# Fitting a Nanobody to a Waedenswilvirus Structural Protein

A glutamate sits on a β-strand of this target, a virion structural protein from Waedenswilvirus, shown here as what may be a single domain. Such a residue offers a partner a charged tip, a short hydrocarbon stem and its own backbone. The binder was a 113-residue nanobody, mutated in successive trials, each compared with the best design so far, the working design. Every structure and verdict here came from computer prediction, and none from an experiment.

Target sequence: MTQITFKRGSTFAYRIEIPSSFKDGYFASWEVYAQLRQARNDQGDGLIANLTAEWDSLTKTRAVLIGHPVTKHWPLGEAELDIVFVSSDGFKVSSETITVKIERGITR

Starting nanobody: EVQLVESGGGVVQPGGSLRLSCVASRIIVGWTKMAWYRQTPGNQRDWLATIYAFGGTKYADSVKGRFTVSRDNAKNTVYLQMNSLRPEDTALYYCRDRTNQYWGQGTLVTVSS

Folding the sequences together gives this model.
């Protein structure tokens, strides 16, 4: 998944699959983190939200569940997120960037 | 800003039980990775337990089987049930929002005869 179109005010909730080249449980004991940031922001760091980011299963680690329950105030436009994987030894790996187009919802 | 307020600490005899509470503001606990830590004087804060928003719990080996983390989404509160308490469990106990990186103020637990 490399692009998401999202209508603000909805619950933000997505499942990001781990590539099949990683066996089940490869990331056991790794923690995951994700942030959503504006793609372009010349007045600050552009942080929109610290996302919930958690394994679908702590033992199988097949997917990362990302989300946020309150999105009505998110800025419209282009945003980006990635997932940071942190091992128990402190090694860090980032996923590819996912683009998020934040749009106004019609139904309110 | 997030506020986390721990309570339920006190003095208890060895073998006793306590339940700690952590009431959160400006976050939704059911969507937040929450954890408990403890600290003795002169030492770093030790991780004890994590409750994940969408999945299970994890525990440090030193407390597994004796401590249980849980939550009540309606009260926006996370709990730590501590059973079979030992003198070495004496510490300042902290609630942490691991999604947004906030700490509570801590609540003191003293286990002594």
């Amino acid at each position: 998944m490399t692009q998401i179109t999202f209508k603000r005010g909805s619950t933000f909730a997505y499942r990001i699959e781990i590539p099949s080249s990683f066996k089940d449980g490869y990331f056991a004991s790794w923690e995951v983190y994700a942030q959503l940031r504006q793609a372009r922001n010349d007045q600050g760091d552009g942080l929109i939200a610290n996302l919930t980011a958690e394994w679908d299963s702590l033992t199988k680690t097949r997917a990362v569940l990302i989300g946020h329950p309150v999105t009505k105030h998110w800025p419209l436009g282009e945003a980006e997120l990635d997932i940071v994987f942190v091992s128990s030894d402190g090694f860090k790996v980032s996923s590819e960037t996912i683009t998020v187009k934040i749009e106004r919802g019609i139904t309110r | 800003e997030v506020q986390l307020v721990e309570s339920g600490g006190g003095v208890v005899q060895p073998g006793g039980s306590l339940r700690l509470s952590c009431v959160a503001s400006r976050i939704i606990v059911g969507w937040t990775k929450m954890a408990w830590y403890r600290q003795t004087p002169g030492n770093q804060r030790d991780w004890l337990a994590t409750i994940y928003a969408f999945g299970g719990t994890k525990y440090a080996d030193s407390v597994k089987g004796r401590f249980t983390v849980s939550r009540d989404n309606a009260k926006n509160t996370v709990y730590l049930q501590m059973n079979s308490l030992r003198p070495e469990d004496t510490a300042l106990y902290y609630c942490r929002d691991r999604t947004n990186q906030y700490w509570g103020q801590g609540t003191l637990v003293t286990v002594s005869s």

Numbering runs sequentially along each chain, without an antibody scheme. In the starting model, the nanobody's CDR2 loop lay against that glutamate, target Glu54. Its CDR1 reached toward target Pro69 and Glu31, while CDR3 met target Glu31, Tyr33 and Asn50. All mutations below are in the nanobody.

## Trial 1: Gly55→Thr

Gly55→Thr, in CDR2, was predicted to bind better. Glycine had made no steady contact, whereas threonine rested against target Asp56, although binder Phe54 stopped packing on target Glu54. A small side chain probably filled unused space beside the target loop. The mutation entered the working design.

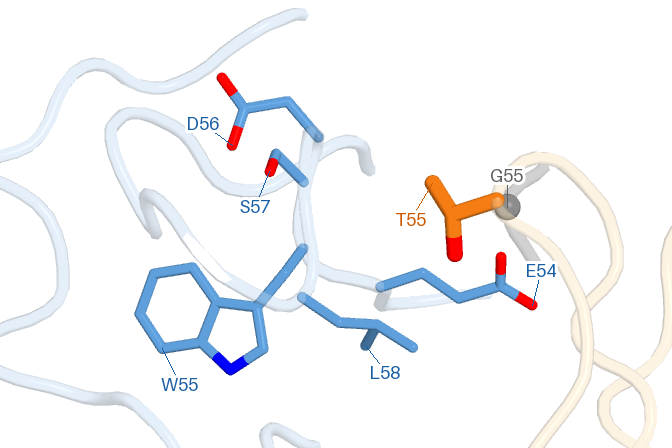
Gly55→Thr beside target Glu54 to Leu58, with the old side chain in gray, the new one in orange and target residues in blue. Throughout, dashed lines are the polar contacts of just the one model drawn; only those that persist from model to model count as bonds in the text.

## Trial 2: Lys58→Ala + Thr99→Val

With Lys58→Ala + Thr99→Val, predicted affinity rose. In CDR2, Lys58 had no steady partner by this stage, and alanine only grazed target Leu58. In CDR3, valine kept threonine's contact with target Asn50 and added target Thr52. Binder Phe54 also regained its packing on target Glu54.

Valine resembles threonine with a methyl in place of the hydroxyl, which may suit close packing here. Neither mutation was tested alone, and both were carried forward.

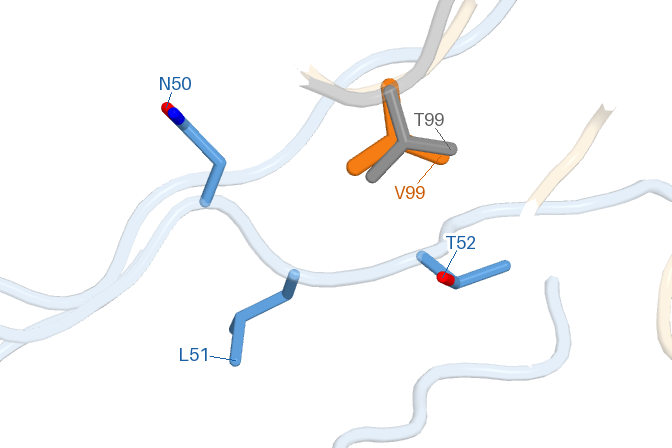
Thr99→Val with target Asn50, Leu51 and Thr52.

## Trial 3: Phe54→Ala + Gln101→Asn

The pair Phe54→Ala + Gln101→Asn ranked far worse. The CDR2 phenylalanine had covered target Thr52, Glu54 and Leu65, and alanine kept only the backbone hydrogen bond to Glu54. In CDR3, a faint touch on target Tyr33 vanished, as did binder Asn100's hydrogen bond to target Asn50.

Binder Thr55 left target Asp56 and gained hydrogen bonds, evidently too little compensation. Losing the ring was the likelier cause, though the pairing left this unproven. Both mutations were dropped.

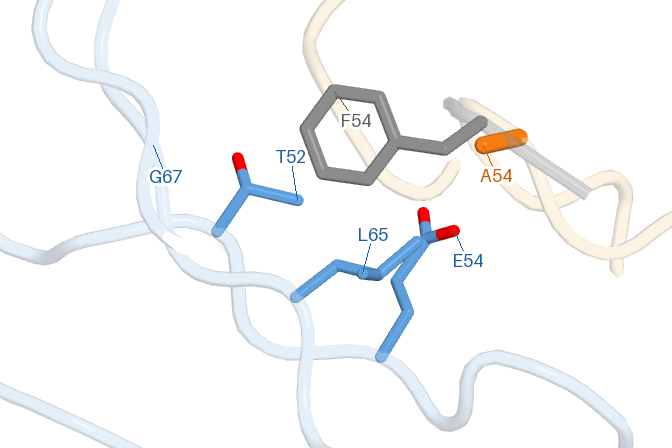
Phe54→Ala with target Thr52, Glu54, Leu65 and Gly67.

## Trial 4: Phe54→Trp

Phe54→Trp was predicted to stabilize the complex. Tryptophan retained all of phenylalanine's contacts and reached target Ile66 as well. Binder Lys33 now packed on target Glu54, and binder Thr55 traded its contact with target Asp56 for hydrogen bonds to Glu54.

The broader ring probably covered more of this partly hydrophobic strand surface. It became part of the working design.

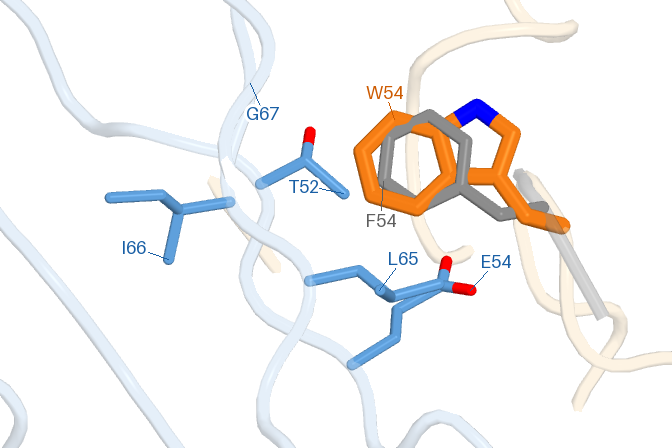
Phe54→Trp with target Thr52, Glu54, Leu65, Ile66 and Gly67.

## Trial 5: Thr55→Arg

Predicted affinity fell sharply with Thr55→Arg. Threonine had hydrogen-bonded to target Glu54 through both backbone and side chain, bonded to the backbone of target Trp55, and packed on target Leu58. Arginine preserved only the packing.

Despite the acidic residues nearby, no salt bridge appeared. The position seemed to need a short polar group more than a positive charge, and threonine stayed.

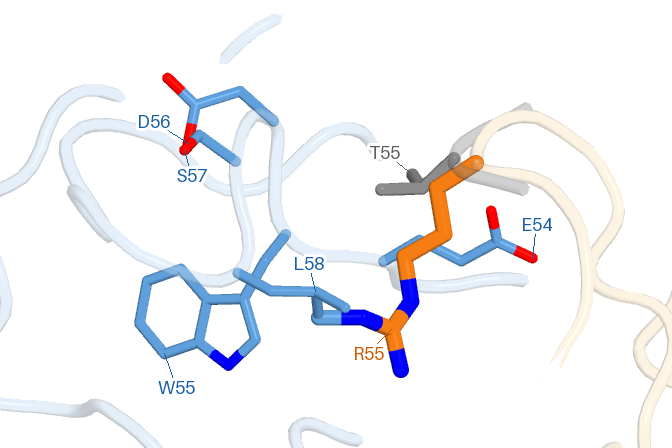
Thr55→Arg alongside target Glu54 to Leu58.

## Trial 6: Ala53→Lys

Ala53→Lys, in CDR2, ranked about the same. Both residues made just one contact, a backbone hydrogen bond to target Glu54. The flexible lysine presumably found room without engaging the target. The working design kept alanine.

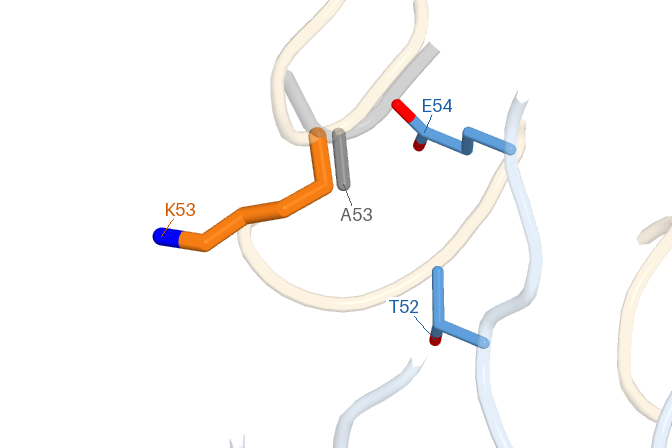
Ala53→Lys near target Thr52 and Glu54.

## Trial 7: Tyr52→Lys

Tyr52→Lys was predicted to diminish binding greatly and was discarded. The CDR2 tyrosine had lain against target Glu54 and Leu58, which lysine merely brushed. Binder Lys33 lost its bond to the backbone of target Val32, and binder Thr55 lost its hold on target Trp55 and Leu58. This suggested that the ring also positioned its neighbors.

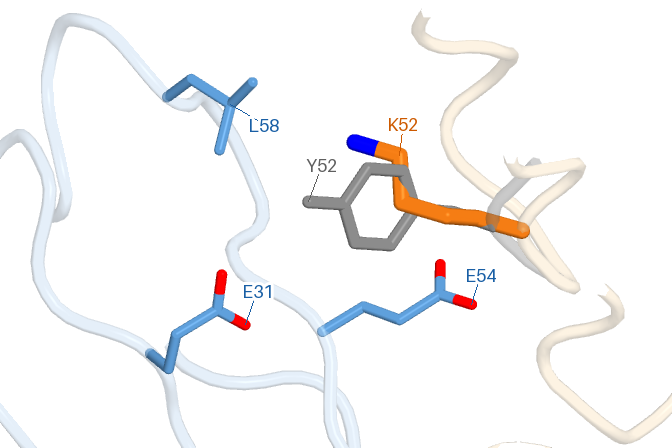
Tyr52→Lys with target Glu31, Glu54 and Leu58.

## Trial 8: Lys33→Pro + Thr55→Leu

The nanobody carrying Lys33→Pro + Thr55→Leu was predicted to bind much worse. In CDR1, Lys33 had hydrogen-bonded to the backbone of target Val32 and Ala53 and packed on target Glu54. Proline only packed on target Thr52. Leucine kept the contact with target Leu58 but none of threonine's hydrogen bonds.

Both mutations removed polar anchors, so the loss could not be assigned to either. Neither was retained.

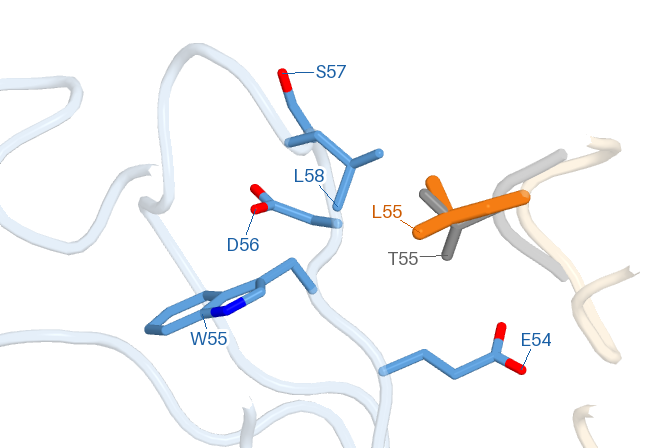
Thr55→Leu beside target Glu54 to Leu58.

## Trial 9: Lys33→Asn

Lys33→Asn ranked far worse and was set aside. Asparagine still bonded to the backbone of target Ala53, but lost target Val32 and Glu54. Binder Thr55 also shifted from target Leu58 to Asp56. A shorter, neutral side chain apparently could not span the strands as lysine had.

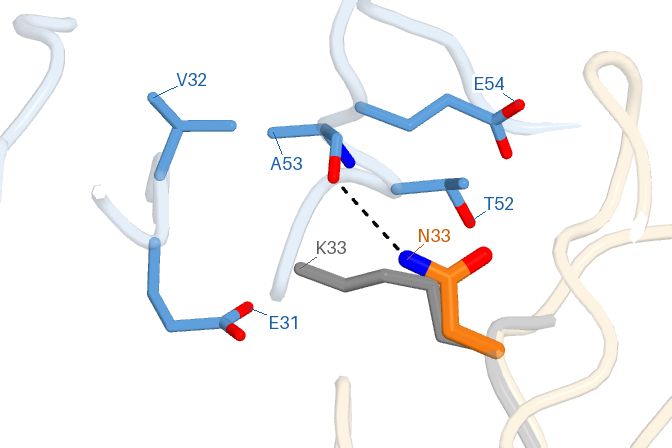
Lys33→Asn with target Glu31, Val32, Thr52, Ala53 and Glu54.

## Trial 10: Ala53→Ile

For Ala53→Ile, predicted affinity dropped steeply. Isoleucine kept the backbone bond and added packing on target Thr52, but binder Trp54 lost that same partner and binder Lys33 came off target Glu54.

Unlike lysine, isoleucine branches right beside the backbone, where its bulk may have displaced more useful contacts. Alanine remained.

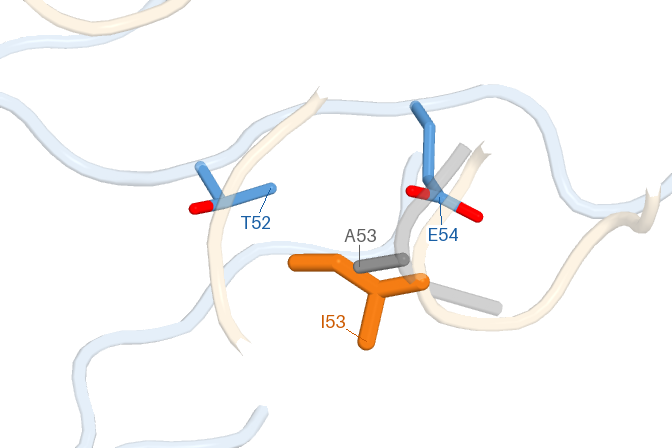
Ala53→Ile next to target Thr52 and Glu54.

## Trial 11: Thr55→Phe

Thr55→Phe was predicted to destabilize the complex severely. The ring spread over target Asp56, Ser57 and Leu58, but the hydrogen bonds to target Glu54 and Trp55 disappeared. As with arginine, a larger side chain seemed a poor exchange for threonine's bonds, and it was rejected.

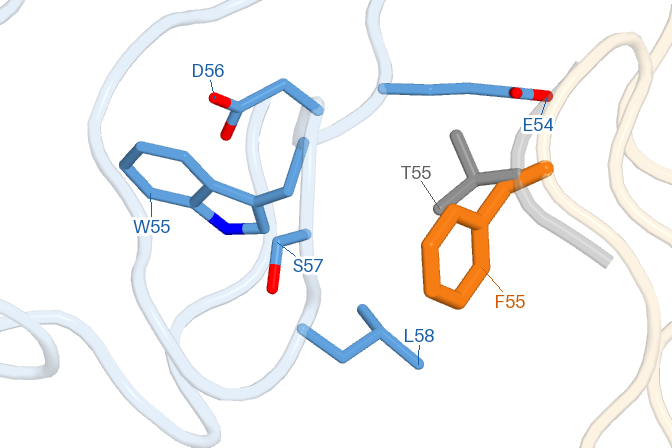
Thr55→Phe against target Glu54 to Leu58.

## Trial 12: Tyr52→Asn

Tyr52→Asn ranked far below the working design, which kept tyrosine. Asparagine packed on target Glu54 but fell short of Leu58. Binder Lys33 and Thr55 lost the same contacts as with lysine at this position, although Thr55 picked up target Asp56. The repeated pattern strengthened the idea that the ring supported both residues.

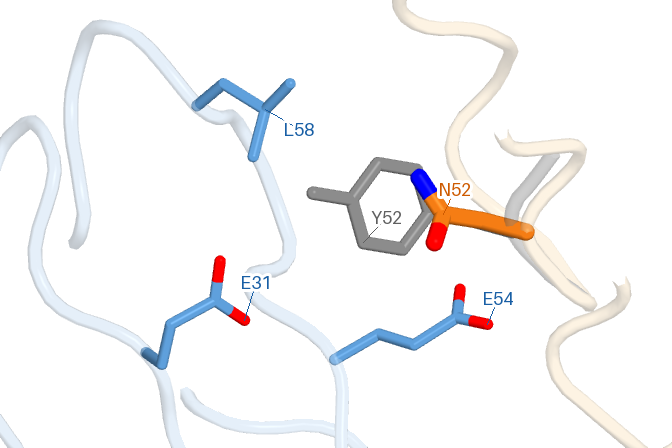
Tyr52→Asn with target Glu31, Glu54 and Leu58.

## Trial 13: Ala53→Gly

With Ala53→Gly, the nanobody was predicted to bind far worse. The backbone bond to target Glu54 survived, and only binder Trp54's contact with target Ile66 was lost. That hardly explained so large a drop, though glycine may have loosened the loop. The mutation was not kept.

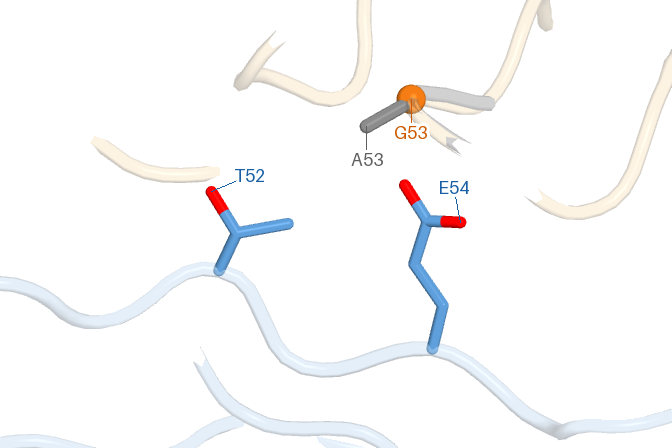
Ala53→Gly near target Thr52 and Glu54.

## Trial 14: Lys33→Ala

Lys33→Ala was predicted to diminish binding, so lysine stayed. Alanine gave up the bonds to target Val32 and Ala53 and scarcely reached target Glu54, again suggesting a need for lysine's length and amino group. The contacts did not explain why the penalty was milder than with asparagine.

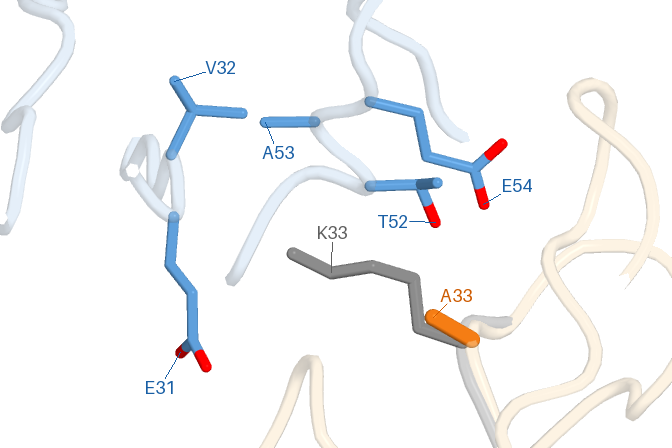
Lys33→Ala with target Glu31, Val32, Thr52, Ala53 and Glu54.

## Trial 15: Tyr52→Asn + Val99→Pro

Together, Tyr52→Asn + Val99→Pro ranked far worse and were abandoned. Tyrosine had packed on target Glu54 and Leu58, and valine on target Asn50 and Thr52, but the mutant's placement was too uncertain to read new contacts. Tyr52→Asn had already fared badly alone, so proline's own effect remained unknown.

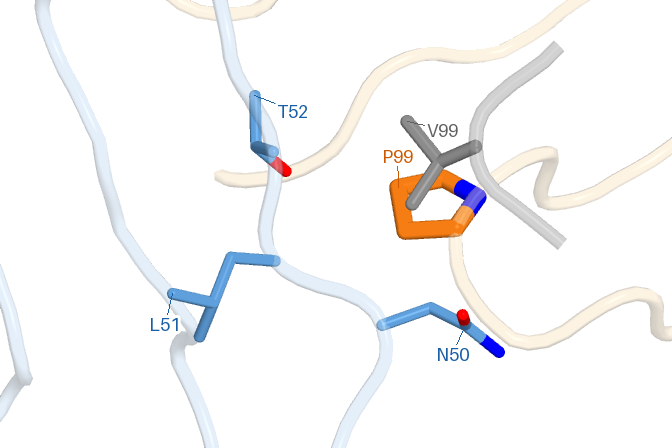
Val99→Pro with target Asn50, Leu51 and Thr52.

## Trial 16: Trp31→Val + Ala53→Lys

Predicted affinity fell a long way with Trp31→Val + Ala53→Lys. The CDR1 tryptophan had covered target Thr11, Gly67, His68 and Pro69 and made a backbone hydrogen bond to target Thr52. Valine made no steady contact. Lys53 kept its backbone bond and packed on target Thr52, while binder Ile28 left target Pro69 and binder Lys33 left target Glu54.

Because Ala53→Lys alone had changed little, removing the tryptophan probably caused most of the loss. Neither mutation was adopted.

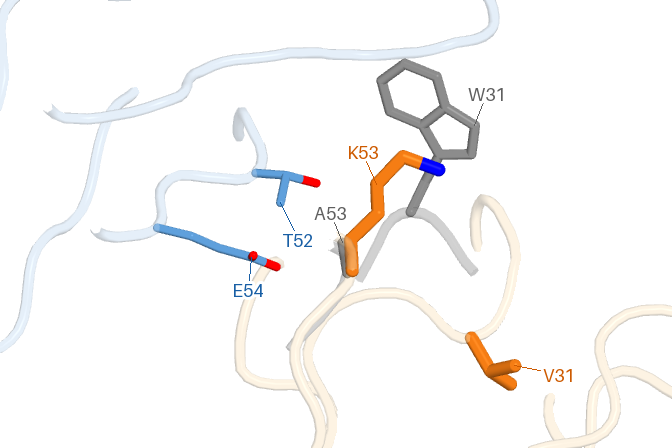
Trp31→Val + Ala53→Lys with target Thr52 and Glu54, the old binder laid onto the new pose.

## The final design

The best design overall came from trial 4 and carried Phe54→Trp + Gly55→Thr + Lys58→Ala + Thr99→Val. It ranked far better than the starting nanobody, and its interface was predicted with confidence.

Final nanobody: EVQLVESGGGVVQPGGSLRLSCVASRIIVGWTKMAWYRQTPGNQRDWLATIYAWTGTAYADSVKGRFTVSRDNAKNTVYLQMNSLRPEDTALYYCRDRVNQYWGQGTLVTVSS

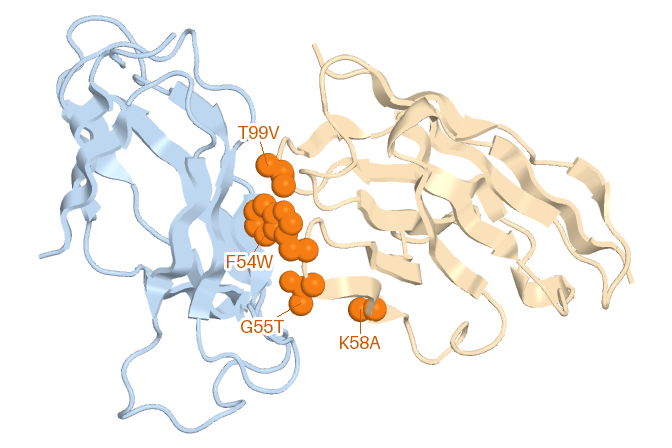
The whole final complex, with the target in pale blue, the binder in pale orange and side chains that differ from the start as orange spheres.

## What this target wants

The predictions favored aromatic packing around hydrogen bonds to the strand bearing target Glu54. Three binder rings supplied that packing: Trp31 over target Thr11 and Gly67 to Pro69, Tyr52 against target Glu54 and Leu58, and Trp54 across target Thr52, Glu54, Leu65 and Ile66.

Among them, the models preferred a long lysine at binder position 33 to reach the target backbone, and a compact threonine at 55 to bond with target Glu54 and Trp55. Binder position 53 suited alanine and tolerated lysine. Val99 and Asn100 held the region around target Asn50, although valine's benefit was seen only together with Ala58.

The predictions argued against replacing the rings with smaller residues, shortening Lys33, enlarging Thr55, or placing glycine or isoleucine at 53. Although the site is acidic, none of the added positive charges improved predicted binding.